Reshaping a minibinder against a WapI family immunity protein

An aspartate sits on a loop of the target, beside a tyrosine, offering a negatively charged side chain that can accept hydrogen bonds. The target is a WapI family immunity protein from Bacillales, possibly a single domain of it, and its partner here is a helical minibinder of 64 residues. Every structure described, and every gain or loss, is a computed estimate rather than a measurement.

Target sequence: MEDVNIIMNTETQCLIVEHLYTVENYLTFNIQVKSGGFAGQSNFCISKEKIGEIIQSLEEAYEKLSGRSQIDDYDSDAHLVIKATRLGKVTVSGQIGGSHQEHSMRFEFTSDQTVLERLINLFNVLIR

Starting binder sequence: MTAIEEAAERFTDSDGYEFAIELLREEYPDEYDYLVEKHGPEEGRASFFRRPGVPELARRLRAQ

The predicted pose of the binder on its target:
Amino acid sequence: MEDVNIIMNTETQCLIVEHLYTVENYLTFNIQVKSGGFAGQSNFCISKEKIGEIIQSLEEAYEKLSGRSQIDDYDSDAHLVIKATRLGKVTVSGQIGGSHQEHSMRFEFTSDQTVLERLINLFNVLIR
Amino acid sequence: MTAIEEAAERFTDSDGYEFAIELLREEYPDEYDYLVEKHGPEEGRASFFRRPGVPELARRLRAQ
């Protein structure tokens, strides 16, 4: 069974989204990012309703090769933005850690549509 | 069952849960206050206790 948590992992760029647990309608994830010689991780809390909305926006971006999906932490201003372009490129950007906490990291890197495919797969498995 | 769900089941019917809650508020007052300001008193408290590590710490404090 492949590790569905690994969205992208190269020597210089990483996005890993690990589901830790679910309490009622809230899923808690650990999200790890590596970009440009920096690495960070923080926890995201996301409602099941928001996961459904995220799946829809990711699917639309994958189909249209345009648009974006935003993934917000319920408990901070931490976030991810997954933006698609017509050339099949996908920009992954956002903030790991809330700005109210001791450490936070803004980042951006370019990848491809496999990021969309893998996030869609991960989230669909989690809400079934 | 997740670690949080297991911890919540052990603490929901005991005075130990409320004691652990108060100790955790005293240890992490800035994060607690942030969540209460963001979500309001009831939801902020609930979200504070959904955070990673909080149920495990409460369990360890109760066991003393």

The aspartate is target D75. In the starting model, binder H39 and S47 hydrogen bond to it, while L35 and K38 rest against it. Binder H39 and E43 engage target Y74, and binder E31 and Y34 reach target H100. On another part of the site, binder R50 lies across target V23 and Y26, and binder I4 touches target Y21. Each trial makes one or more swaps in the running best, which at first is this starting design. Swaps always refer to binder residues.

Trial 1 is H39E+S47K, which the modeling suggests loosens binding. The original side chains both hydrogen bond to target D75, and the variant cannot be placed reliably on the target. A glutamate so near an aspartate could be repelled, but its effect cannot be separated from that of the long lysine. The starting design stays.

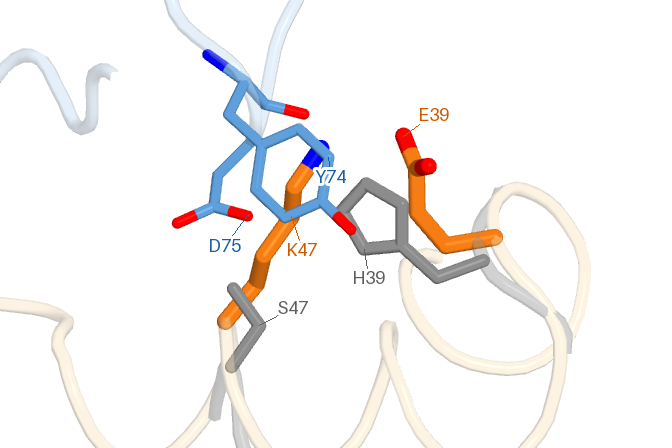
H39E+S47K is laid onto the earlier design's pose, with old side chains in gray, new ones in orange, and target Y74 and D75 in blue. In every panel, a dashed line is a polar contact in that particular model; the text follows the consensus of the predictions, so the two can differ.

Trial 2, Y34H+L35K+E43Y, brings a decline in predicted affinity. Beforehand, binder Y34 covers target S76 and H100, L35 sits against target D75, and E43 hydrogen bonds to target Y74. No dependable arrangement emerges afterward, perhaps because changes of size and charge together spoil the fit around these loops. The swaps are dropped.

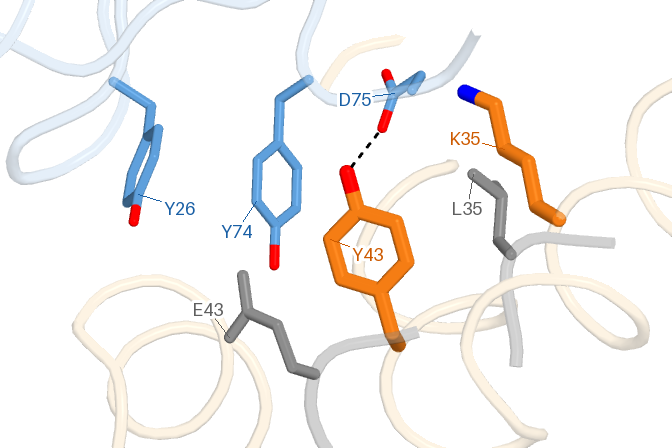
E43Y and L35K are shown with target Y26, Y74 and D75.

In trial 3, A3E is predicted to do better than the running best and is kept. Neither alanine nor glutamate at this helix 1 position holds a steady contact with the target, so the benefit appears indirect. Elsewhere, binder E5 gains a hydrogen bond to the backbone of target T22, and binder R50 gains a salt bridge with target E24. Binder R51 settles against target N43, while binder P52 leaves target T28 and N43.

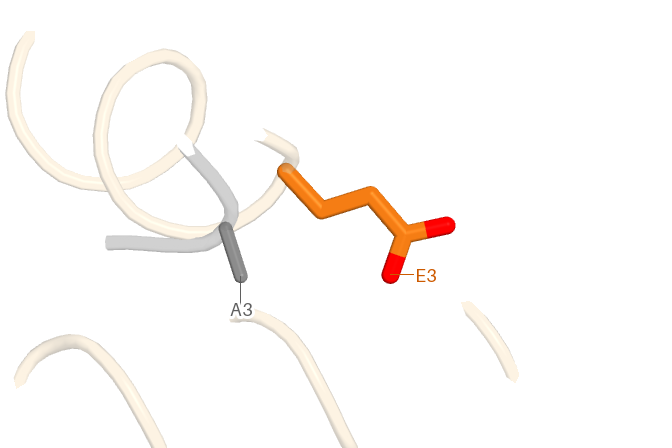
A3E is shown, with no target residue near enough to draw.

For trial 4, the modeled complex suggests that A46R+R51H tightens binding. Binder A46, in helix 4, has no lasting contact, whereas arginine reaches target E24 and forms a salt bridge. At position 51, histidine only grazes target Y21 and N43, giving up arginine's firmer contact with N43. The new charge pair is a plausible explanation, though neither swap is tested alone. Both carry forward.

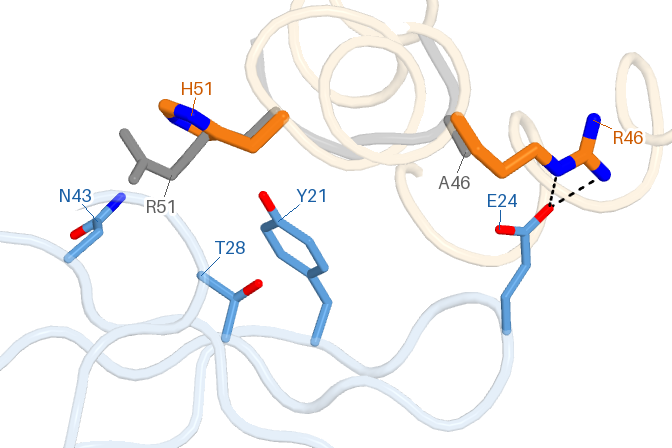
A46R+R51H is shown with target Y21, E24, T28 and N43.

With I4K+K38V+R50K in trial 5, predicted affinity falls steeply, and the swaps are discarded. In the running best, binder I4 touches target Y21 and binder K38 touches target D75. Binder R50 lies along target V23, E24 and Y26, pairs with the charge of E24, and hydrogen bonds to Y21 through its backbone. Lysine keeps the charge but lacks arginine's flat guanidinium group, which may matter here. The variant has no trustworthy placement to confirm this.

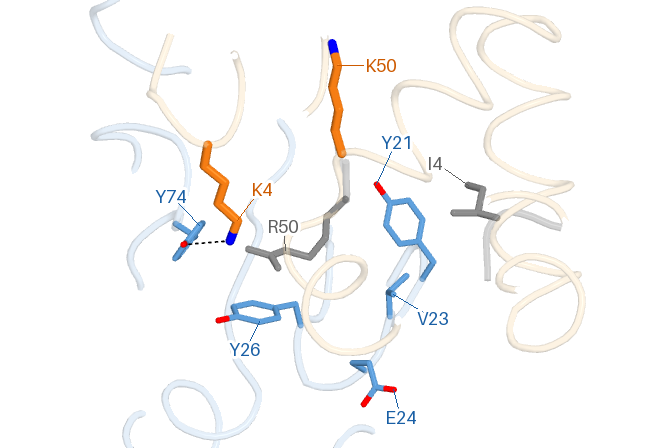
R50K and I4K are shown with target Y21, V23, E24, Y26 and Y74.

Trial 6, T12Y+S47N+R50M, is computed to be far worse than the running best and is set aside. Binder T12 only brushes target E24, but S47 hydrogen bonds to target D75 and R50 bridges to E24. Methionine cannot form that salt bridge, and the other replacements add bulk. Any of these changes could explain why the variant finds no convincing position on the target.

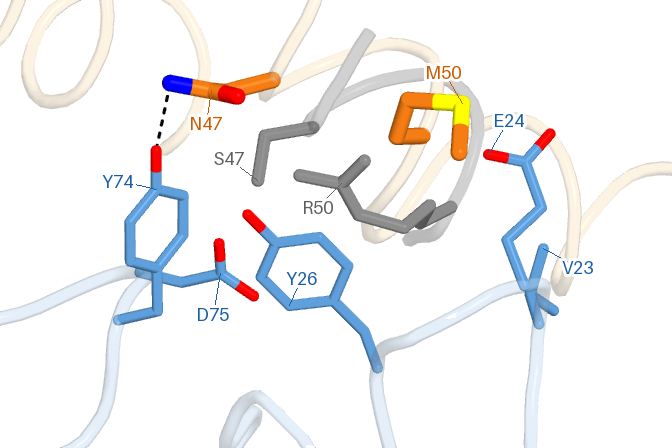
R50M and S47N are shown with target V23, E24, Y26, Y74 and D75.

In trial 7, the model suggests that E5N+R46K loosens binding. Binder N5 preserves the hydrogen bond to the backbone of target T22 but loses glutamate's packing against target Y21. Binder K46 loses the steady hold on target E24, so a positive charge does not by itself guarantee the salt bridge. Both replacements are shorter, and lost reach may be the common cause. Neither is kept.

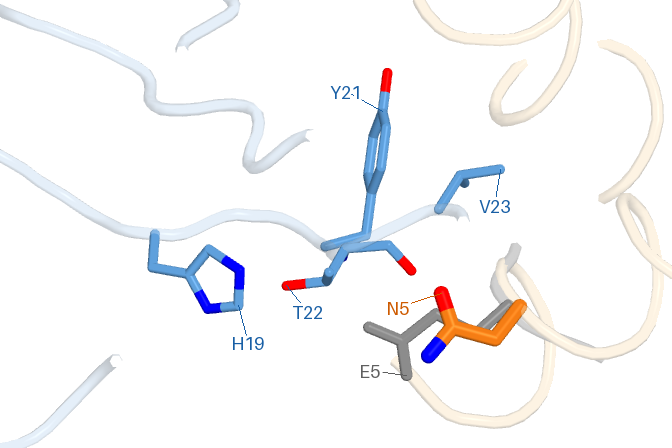
E5N is shown with target H19, Y21, T22 and V23.

Trial 8, R45A, causes a large decline in predicted affinity. Binder R45 has no steady partner on the target, yet the alanine variant cannot be positioned with confidence. The contacts do not explain this. The arginine might support the binder's own fold or charge balance, and it stays.

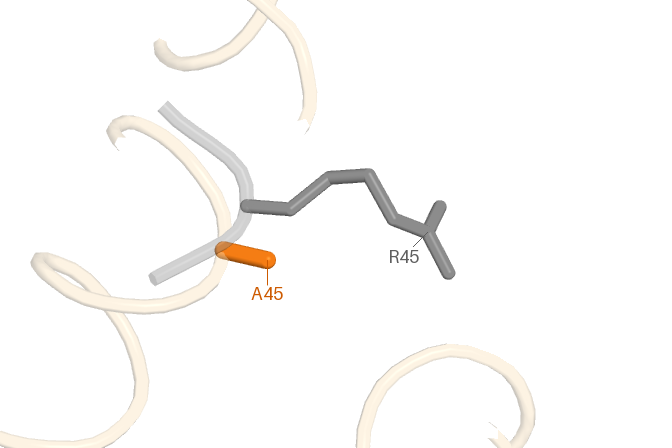
R45A is laid onto the earlier design's pose, with no target residue near enough to draw.

In trial 9, E9R comes out far worse in the prediction and is rejected. Neither side chain at this helix 1 position consistently touches the target in these models, so contacts again give no explanation. Reversing the charge could disturb electrostatics within the binder or across the interface.

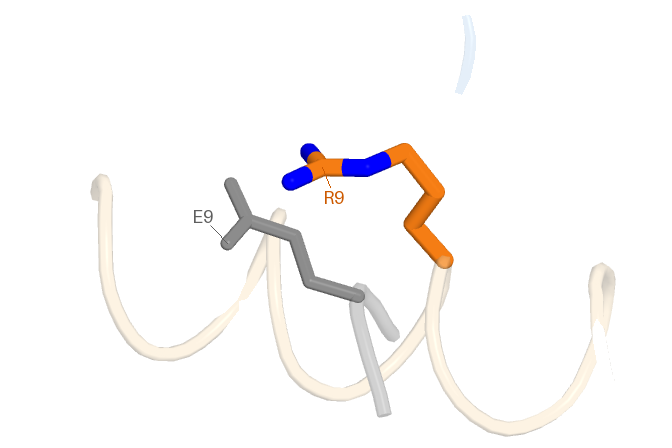
E9R is shown, with no target residue within drawing range.

Modeling of trial 10, L35D+R46Y+F49H, suggests much looser binding. The swaps put an acid where binder L35 meets target D75, remove the arginine that pairs with target E24, and replace a phenylalanine that only skims E24. Repulsion and a lost salt bridge are reasonable suspects, although the variant's placement is too uncertain to tell. The running best is unchanged.

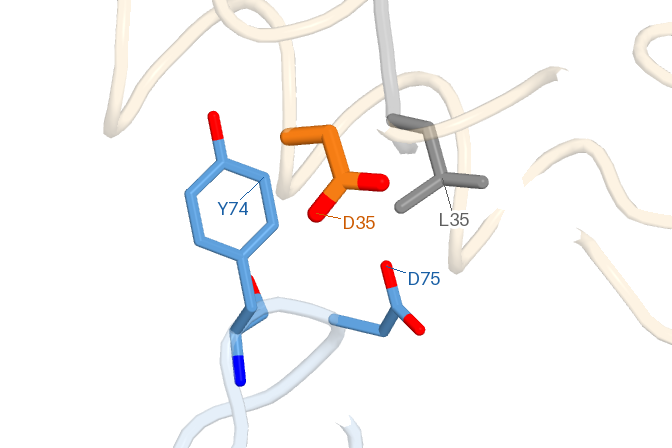
L35D is shown with target Y74 and D75.

Trial 11, Y32F+H51Q+P52V, improves predicted affinity. Binder Q51 hydrogen bonds to target T28, where histidine makes only glancing contact with target Y21 and N43, and a flexible amide may suit the threonine hydroxyl better. Positions 32 and 52 have no steady target contact before or after. Meanwhile, binder V54 comes against target Y21 as binder I4 leaves it, and binder E5 gains packing on target T22. The gain belongs to the swaps as a group, and all carry forward.

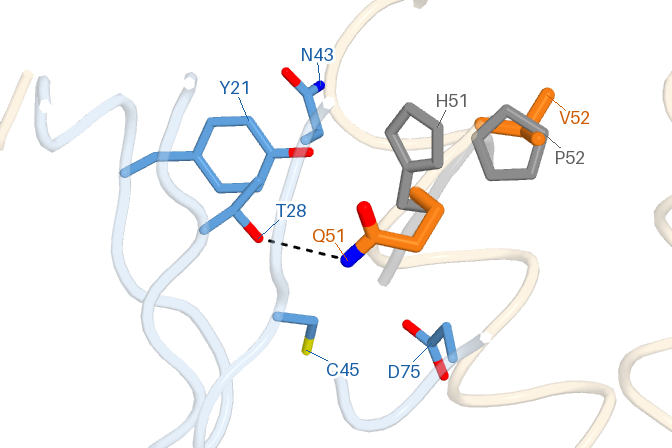
H51Q and P52V are shown with target Y21, T28, N43, C45 and D75.

Against this new running best, E5A+A8L+S47N in trial 12 is predicted to be far worse and is dropped. Alanine cannot reproduce the side-chain hydrogen bond from binder E5 to target T22, and leucine may crowd the spot where binder A8 meets target V23. Asparagine again replaces the serine that bonds to target D75. With no reliable model of the complex, these causes remain inferences.

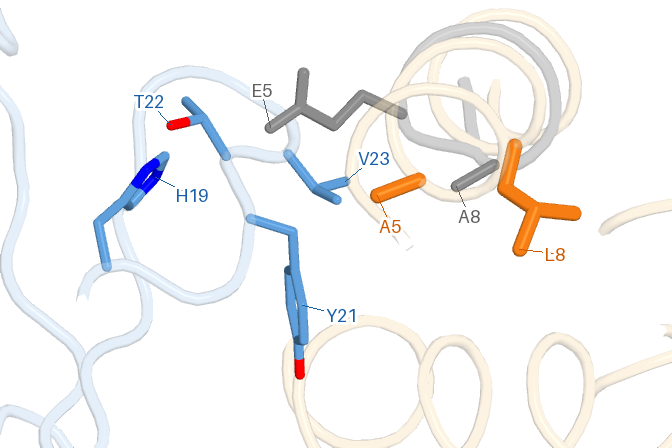
E5A and A8L are shown with target H19, Y21, T22 and V23.

In trial 13, the modeled complex suggests that I4L+A58E tightens binding, and both swaps are kept. Binder I4 by now has no steady target contact, and leucine just brushes target Y21. Position 58 makes no lasting contact with either side chain. So small a change at the interface does not clearly account for the gain, and effects on the binder's helices are possible.

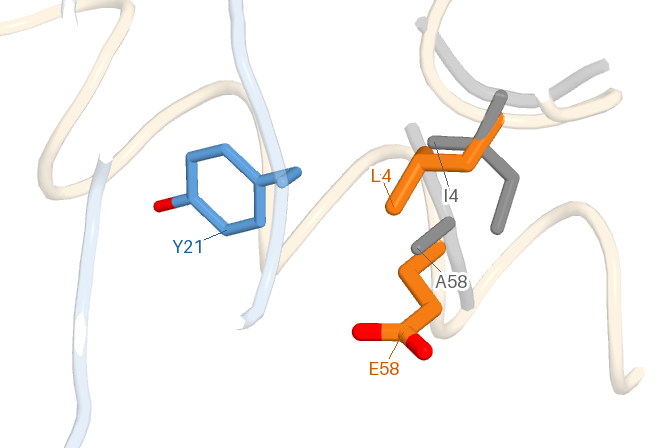
I4L+A58E is shown with target Y21.

Trial 14, Y34N+K38V+H39V, sharply lowers predicted affinity and is discarded. The original helix 3 residues together cover target Y74, D75, S76 and H100. Every replacement is smaller, and a valine side chain cannot make the hydrogen bonds of binder H39 to target D75 and the Y74 backbone. Losing this coverage may be why no dependable complex emerges.

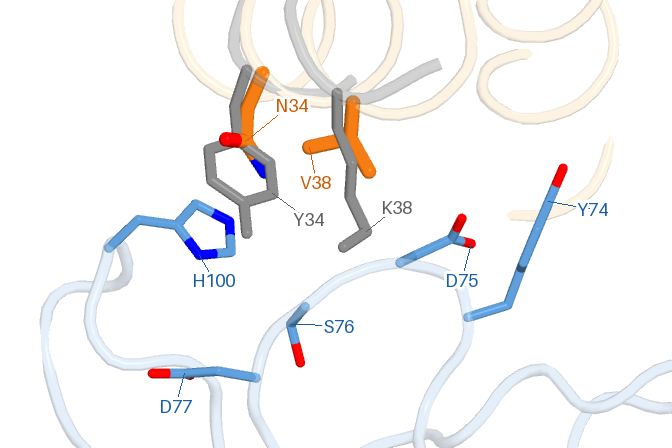
Y34N and K38V are laid onto the earlier design's pose, with target Y74, D75, S76, D77 and H100.

In trial 15, E5K+E31G is computed to fare far worse than the running best. Binder E5 lies against target Y21 and T22 and bonds to the T22 backbone, whereas lysine only grazes T22. Glycine gives up the hydrogen bond and packing of binder E31 with target H100, and may also destabilize helix 3. A hydrogen bond that binder E9 now makes to the backbone of target E24 disappears too. The glutamates are retained.

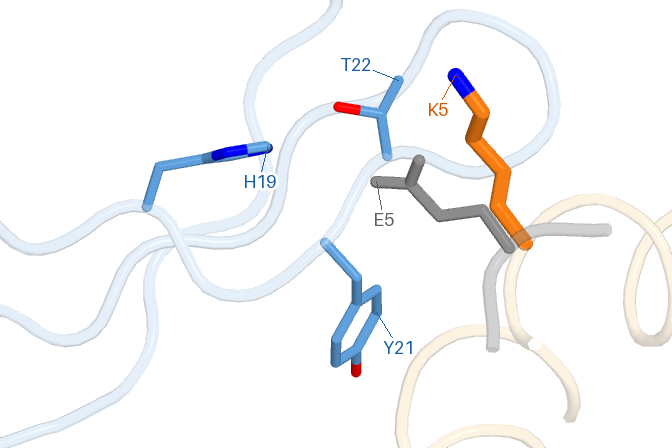
E5K is shown with target H19, Y21 and T22.

For trial 16, the modeling suggests that K38Q+V54T greatly loosens binding. Glutamine removes a positive charge beside target D75, and threonine puts a hydroxyl where valine rests on the ring of target Y21. Either could be costly despite the similar shapes, but the variant cannot be placed well enough to say. Both swaps are dropped.

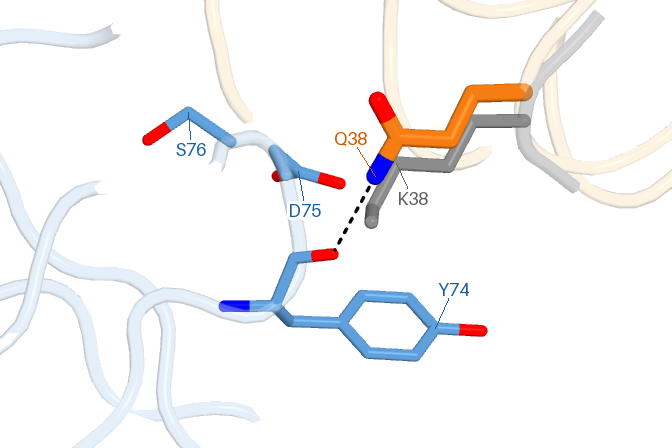
K38Q is shown with target Y74, D75 and S76.

Trial 17, L4A+S47K, gives a large decline in predicted affinity and is rejected. Binder L4 has only a light touch on target Y21, while S47 hydrogen bonds to target D75, and the variant has no credible placement. Lysine looks like a natural partner for aspartate, but it may be too long for the space that serine occupies.

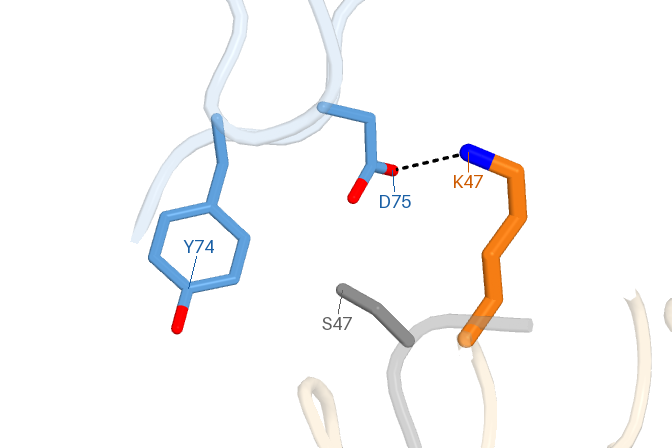
S47K is shown with target Y74 and D75.

The overall best is the design from trial 13, which differs from the start by A3E+I4L+Y32F+A46R+R51Q+P52V+A58E. It is predicted to be far better than the starting design, and its interface is modeled with confidence.

Final binder sequence: MTELEEAAERFTDSDGYEFAIELLREEYPDEFDYLVEKHGPEEGRRSFFRQVGVPELERRLRAQ

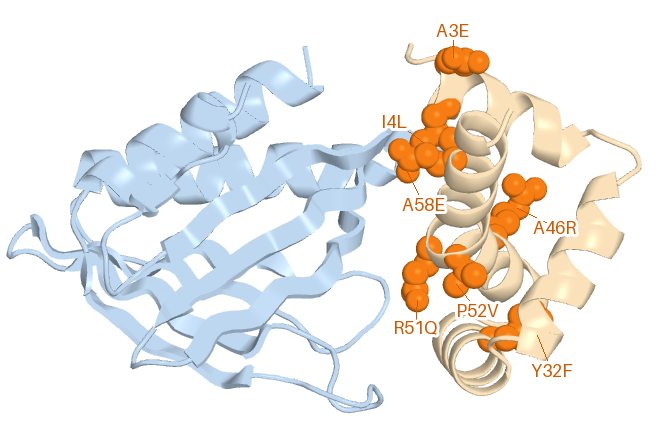
The final complex is shown with the target in pale blue, the binder in pale orange, and side chains that differ from the start as orange spheres.

The predictions favor a binder that surrounds target Y74 and D75 with well-fitted hydrogen-bonding groups: histidine at 39, glutamate at 43 and a small serine at 47. Binder L35 and K38 supply packing against D75, and binder E31 and Y34 extend the contact to target H100. Every variant with a larger residue at 47, or an acid at 35 or 39, does worse, though always in company with other swaps.

Around target E24, the predictions favor arginines at binder positions 46 and 50, where no variant carrying lysine or an uncharged residue does as well. Binder E5 and E9 bond to the target backbone at T22 and E24, a small A8 meets target V23, and nonpolar V54 and P55 lie against target Y21. The bond from binder Q51 to target T28 is not among the final steady contacts, so it appears less central. Positions without a clear contact when tested also matter: the predictions favor glutamate at 3, and argue against trimming R45 to alanine or turning E9 into arginine.